# Mutational analysis of a minibinder against a putative pre-16S rRNA nuclease

The target was a putative pre-16S rRNA nuclease from Actinomycetota, or possibly one domain of it.

Target sequence: MRSVRVLALDLGAKRIGVAVSDSDGRVATPVTVVQRHGDKQRLHRELADLVTEWEAELVVVGLPIDLRGEVGPAAAGVLAERADLEKVLPVPVEVHDERMTTRIAERALQERGDMDGRDRRKVIDMVAASVILQDWLDARRSAEPGDRDHDE

Its binding site combined an acidic loop (D22–D24), a largely nonpolar strand (V27–V33) and helical surfaces bearing W54, V123, M126 and V127, with charged residues around the rim. The 76-residue binder approached it with helices 2 and 3.

Starting sequence: QKSVLEELKYLLKRADDKQMKDALKTLIYIMEFAERYSSKEALVIAEVYLRQYTKHFGESSNEAQKLIEYVIESLQ

A model of the two together, with the target as the first chain:
């Protein structure tokens, strides 16, 4: 499987965090936060525009399963929205277990010390998306031990 | 009148290494984010990017890493 650019979504109730990988699928970067304003169709078109703008060939969506590994109401909502996104996005959409990623993002922002709570809320979702994506990328590399560090 | 953003765009046109091109596109996006939203938020994005970049490629004084650090300094 060739390296591809990946875009990740953290589908929150009010906001969607967005991150992308580099073209070789190695390093994730926070990108933006998309507000859930009004029309779901417009929102999904905005996400499709981001996929096209970044030339992503795959989308990864964080899946908020509970600590027991079961699909609760939040995860069910994400799975339903993923199914809708598959109809409009020009690329495949996968899910990835996001347990603990928001916690990691919050700690990273707290370590800065110069941000207030409003500033953190503006960026936390995209940082969480980048943590989801980096975890997904790292898991793929570990599952393919023969290819890692091969061509760096 | 030249800015950090214009410098990064110039470097992107001249770059032929894929890793350097990816870094430049990312840094251009971060500088555009700074103009649209705030340099404080862009700084956080850049610092997360640097940490993930060095985690993957190792801490070295390569050209791409130096550009990332330069952008971080410009946002402070």
């Amino acid at each position: 499987m060739r390296s591809v650019r990946v875009l990740a979504l953290d589908l929150g109730a009010k906001r969607i965090g967005v991150a992308v990988s580099d073209s070789d699928g190695r390093v994730a970067t926070p990108v933006t936060v998309v507000q859930r304003h009004g029309d779901k169709q417009r929102l999904h078109r905005e996400l499709a525009d981001l996929v096209t703008e970044w030339e992503a060939e795959l989308v990864v969506v964080g899946l908020p399963i509970d600590l027991r590994g079961e699909v609760g109401p939040a995860a069910a909502g994400v799975l339903a929205e993923r199914a809708d996104l598959e109809k409009v996005l020009p690329v495949p959409v996968e899910v990835h277990d996001e347990r603990m990623t928001t916690r990691i993002a919050e700690r990273a922002l707290q370590e800065r010390g110069d941000m207030d709570g409003r500033d953190r809320r503006k960026v936390i979702d995209m940082v969480a998306a980048s943590v989801i994506l980096q975890d997904w990328l790292d898991a793929r590399r570990s599952a393919e031990p023969g290819d890692r560090d091969h061509d760096e | 009148q030249k800015s950090v953003l214009e410098e990064l765009k110039y470097l992107l046109k001249r770059a032929d290494d894929k890793q350097m091109k990816d870094a430049l596109k990312t840094l251009i996006y971060i500088m555009e984010f700074a103009e649209r939203y705030s340099s404080k938020e862009a700084l956080v994005i850049a610092e997360v990017y640097l940490r993930q970049y060095t985690k993957h490629f190792g801490e070295s004084s390569n050209e791409a890493q130096k550009l990332i650090e330069y952008v971080i300094e410009s946002l402070q």

All structures and mutational effects described here were computed rather than measured. Mutations always refer to the binder, and the parent sequence is the best design preceding each trial.

## Trial 1: K25R and H56R

K25R and H56R were together predicted to stabilize the complex. On helix 3, R56 kept the histidine's contact with target V27, exchanged R26 and R141 for Q134, and formed a salt bridge with D138. On helix 2, the previously unengaged position 25 approached target R5, a like charge. The salt bridge seemed the likelier benefit, and both mutations were retained.

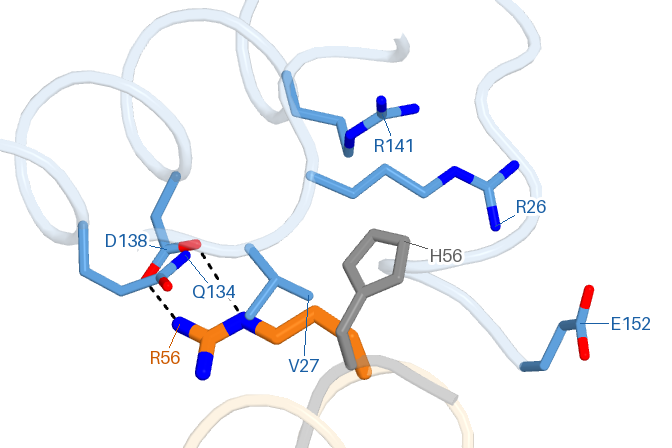
H56R near target V27, Q134 and D138, with the old side chain gray, the new one orange and target residues blue. Only one of the repeated predictions is pictured each time, with dashes for its possible hydrogen bonds; the text follows the consensus of the predictions, so the two can differ.

## Trial 2: Y29A, I30Q, E41V and F57Y

Predicted affinity increased with Y29A, I30Q, E41V and F57Y. A29 still touched target V31 and W54, although the tyrosine's backbone hydrogen bond disappeared. Q30 added hydrogen bonds to target T29 and the P30 backbone, and Y57 added others to D22 and D24. V41 removed an acid near target D119, plausibly easing repulsion. All four were carried forward, their contributions unresolved.

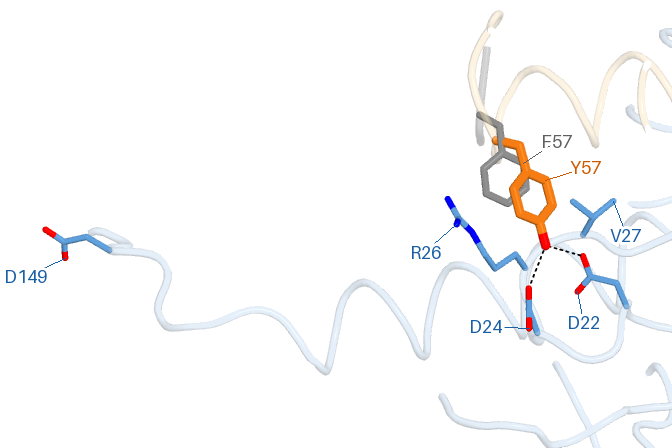
F57Y beside target D22, D24, R26 and V27.

## Trial 3: D22N and F33T

Combining D22N with F33T was predicted to diminish binding sharply. On helix 2, neutral N22 reduced the salt bridge with target R5 to a hydrogen bond and lost the bonds to S23. The smaller T33 kept target M126 but no longer reached T32, V33 or K122. Either loss could have been responsible.

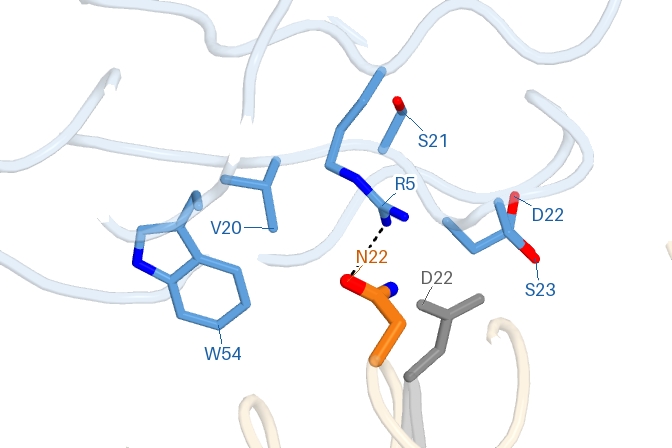
D22N near target R5, D22 and S23.

## Trial 4: R25E and F33Y

R25E with F33Y was predicted to destabilize the complex severely, and no reliable binding mode emerged. In the parent sequence, R25 engaged target E53, W54 and E55, acidic surroundings that might repel glutamate. The hydroxyl of Y33 might also have fitted poorly near target V33 and M126, but neither explanation could be checked.

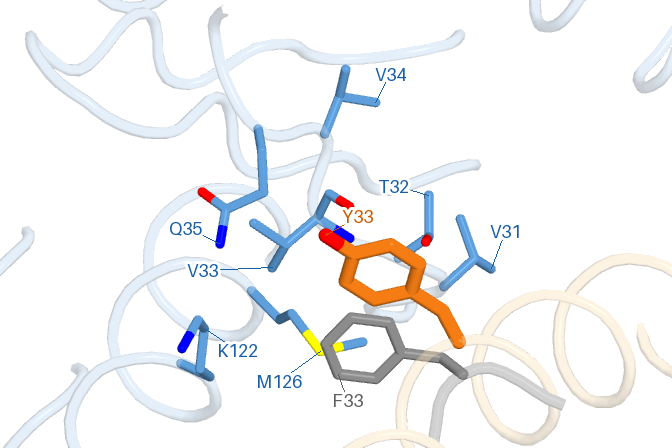
F33Y, laid onto the parent's pose, near target V33 and M126.

## Trial 5: D22Q and R25F

Predicted affinity fell steeply with D22Q and R25F, again leaving the binder's placement uncertain. Neither glutamine nor phenylalanine could supply the charges that had paired with target R5 and E55, respectively, which suggested that at least one of these salt bridges mattered.

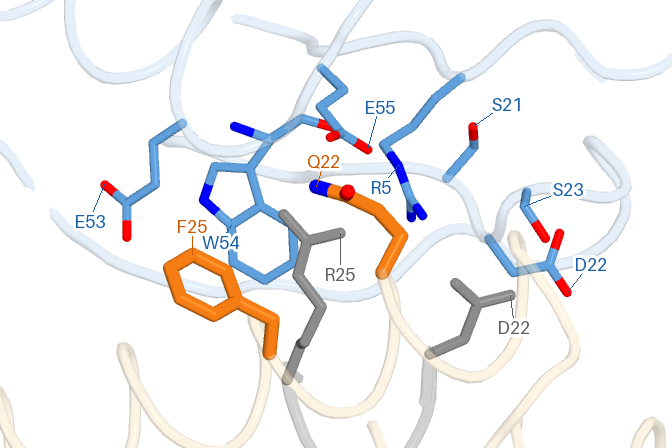
D22Q and R25F, laid onto the parent's pose, near target R5, S23, W54 and E55.

## Trial 6: Y37D

The single mutation Y37D was predicted to boost binding. At the end of helix 2, tyrosine had rested against target D119 and K122. Aspartate formed a salt bridge with K122, apparently outweighing its proximity to acidic D119, while binder R36 gained a hydrogen bond to target T32. D37 entered the parent sequence.

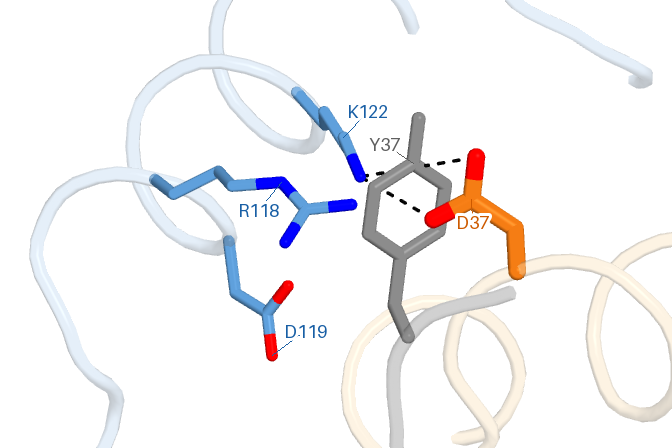
Y37D beside target D119 and K122.

## Trial 7: S38R and Y53H

With S38R and Y53H, predicted affinity decreased. In the loop between the binder helices, S38 had hydrogen-bonded to target D119, whereas arginine found no stable partner despite its complementary charge. Position 53 only grazed target V27 before and after, making the lost hydrogen bond the likelier cause.

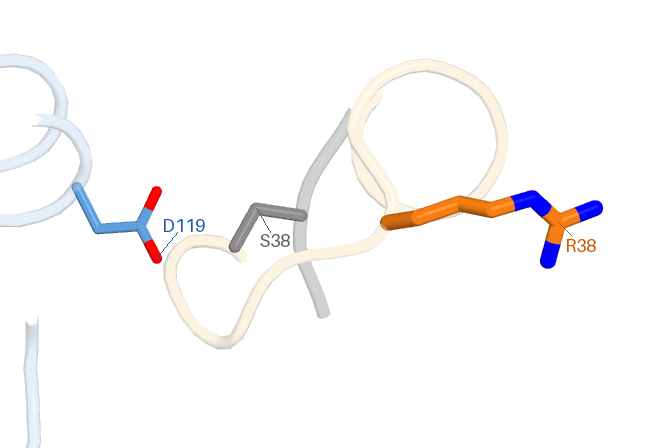
S38R near target D119.

## Trial 8: I45Y and R56H

I45Y and R56H were predicted to destabilize the complex considerably. Y45 retained the isoleucine's contacts with target P30 and M126 and added V123 and the K122 backbone, but binder F33 lost target T32 and V33, possibly through crowding. H56 hydrogen-bonded to target Q134 but gave up the D138 salt bridge.

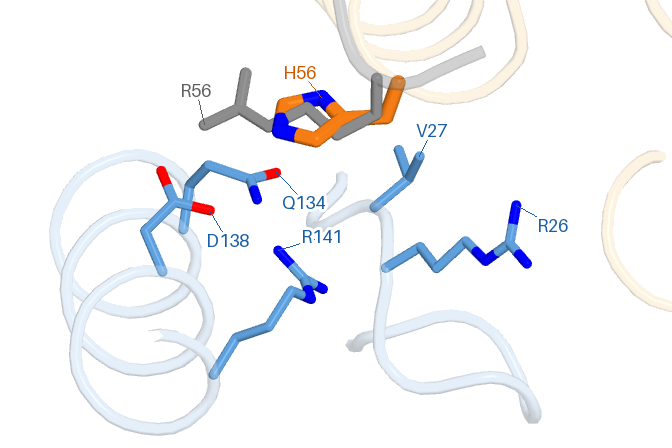
R56H near target V27, Q134 and D138.

## Trial 9: T26D

T26D alone was predicted to diminish binding greatly. Threonine had lain against target T29, whereas aspartate engaged R5 and S23, close to the target's D22. The binder's own D22 lost its R5 salt bridge, and K18 lost its bridge to target D24. The new acid thus appeared to compete for existing partners and shift helix 2.

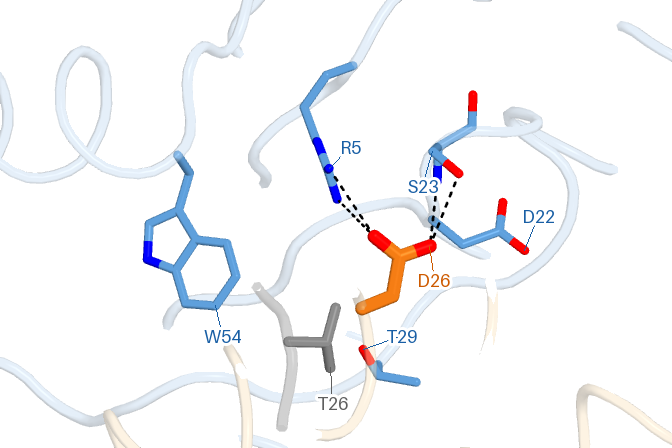
T26D among target R5, D22, S23 and T29.

## Trial 10: T26L and R36L

Predicted affinity declined when T26L accompanied R36L. L26 extended the packing from target T29 to W54, but L36 could not replace the arginine's hydrogen bond to T32, and binder Q30 lost its bond to the target P30 backbone. These polar losses may have outweighed the added packing.

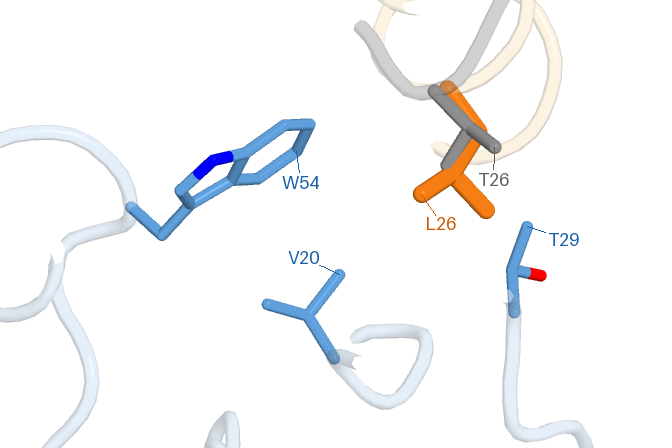
T26L near target V20, T29 and W54.

## Trial 11: T26V and V48Y

T26V and V48Y were predicted to stabilize the complex. Valine, shaped like threonine but nonpolar, kept target T29 and added V31 and W54. On helix 3, Y48 packed against target P30, V127 and S130, which V48 had scarcely reached. Both plausibly improved hydrophobic burial and were kept, although binder Q30 lost its hydrogen bond to target T29.

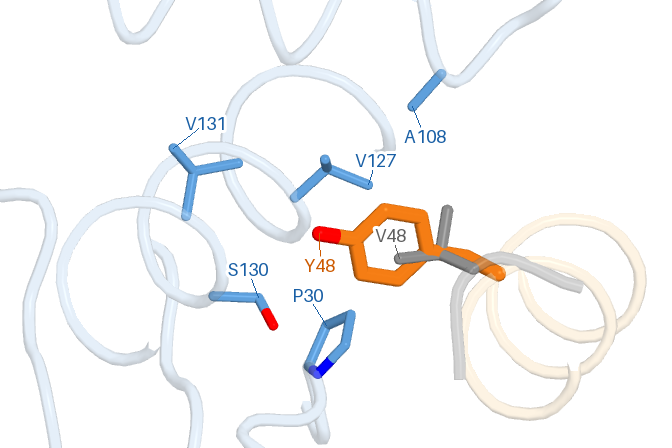
V48Y against target P30, V127 and S130.

## Trial 12: Y49T and Y53V

Predicted affinity rose with Y49T and Y53V, both on helix 3. T49 kept target T29 but relinquished V27, which position 53 still only brushed. Binder I45 gained target V123, so the smaller side chains may have let the helix settle, although the contacts offered little explanation. Both were carried forward.

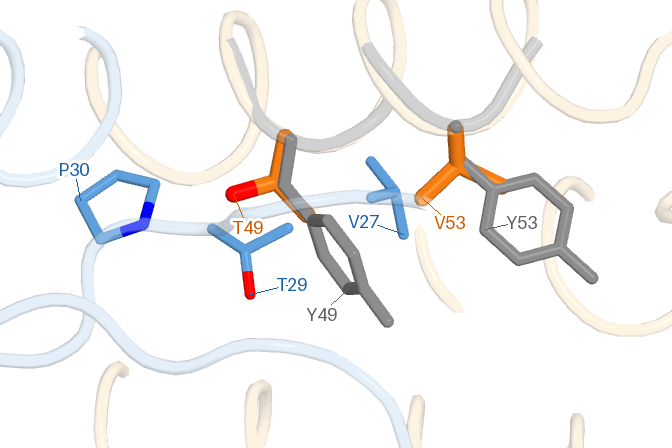
Y49T and Y53V near target V27, T29 and P30.

## Trial 13: Y48I and V53E

A large decrease in predicted affinity followed Y48I and V53E. The tyrosine had covered target P30, A108 and V127, whereas isoleucine made only marginal contact with P30 and V127. E53 had no consistent partner, and binder I45 lost target V123. The loss of aromatic packing was a plausible cause.

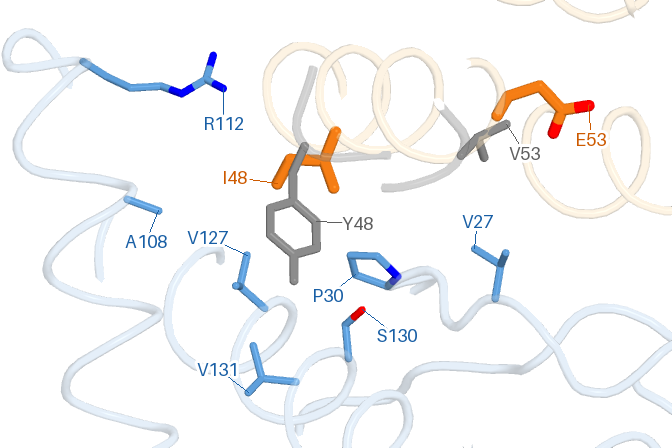
Y48I and V53E, with target V27, P30, A108 and V127.

## Trial 14: F33H and E47L

F33H and E47L were predicted to diminish binding markedly. The more polar H33 left target V33 and M126 and merely skimmed V31, while L47 abolished a salt bridge from helix 3 to target R112. Binder R25 also lost target E53 and E55, suggesting a wider disturbance.

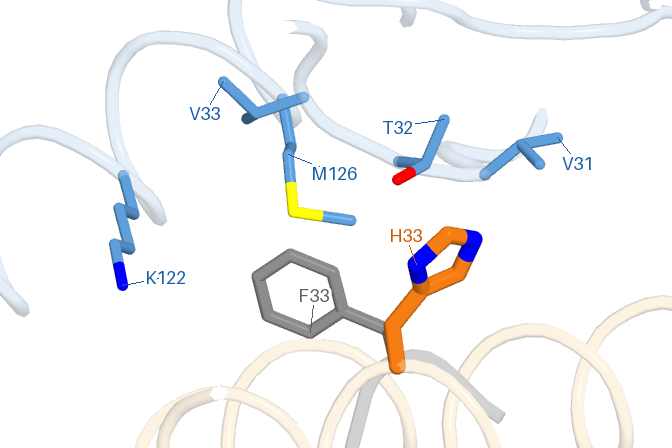
F33H near target V31, V33 and M126.

## Trial 15: K18Y, K40E, R56I and Y57W

K18Y, K40E, R56I and Y57W left predicted affinity essentially unchanged. Y18 and I56 forfeited salt bridges to target D24 and D138, and E40 traded a hydrogen bond to the D114 backbone for proximity to acidic D119. However, I56 packed against target R26, V27 and Q134, and W57 preserved contacts with D22 and V27. Packing may have compensated, but the parent sequence was retained.

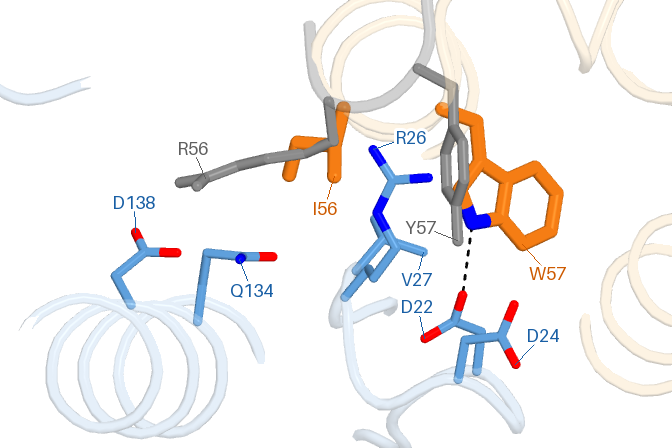
R56I and Y57W near target D22, R26, V27, Q134 and D138.

## Trial 16: F33L, Q52D, R56M and Y57E

F33L, Q52D, R56M and Y57E were together predicted to destabilize the complex strongly. L33 kept target M126 but lost V33, and position 52 remained peripheral. M56 retained only target V27, while E57, possibly repelled by the acidic loop, lost the tyrosine's contacts with D22, R26 and V27. No single mutation could be held responsible.

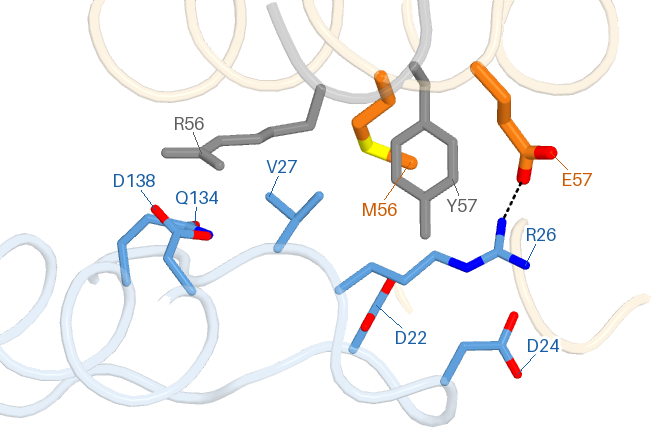
R56M and Y57E near target D22, D24, V27 and D138.

## The final design and what the predictions favored

The best design came from trial 12, with a confidently modelled interface and far higher predicted affinity than the starting sequence. It carried K25R, T26V, Y29A, I30Q, Y37D, E41V, V48Y, Y49T, Y53V, H56R and F57Y.

Final sequence: QKSVLEELKYLLKRADDKQMKDALRVLIAQMEFAERDSSKVALVIAEYTLRQVTKRYGESSNEAQKLIEYVIESLQ

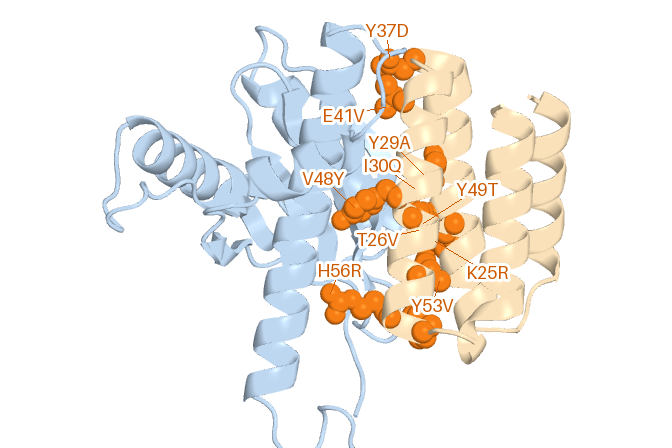
The final complex, with the target pale blue, the binder pale orange and mutated side chains as orange spheres.

Although most mutations were assessed in combination, the predictions favored a nonpolar center. Small binder residues at 26 and 29 suited target V31 and W54, F33 suited V33 and M126, and V41, I45 and Y48 covered the surface formed by P30, V123 and V127. Compact residues were preferred at 49 and 53, and an aromatic at 57 beside target V27.

Around this center, they favored binder D22 facing target R5, R25 facing E55, D37 facing K122 and E47 facing R112, with hydrogen bonds from Q30, R36 and S38. The salt bridges from binder K18 and R56 appeared more dispensable. The clearest feature to avoid was aspartate at 26, and every variant that replaced binder F33 or neutralized binder D22 was also predicted to bind far more weakly.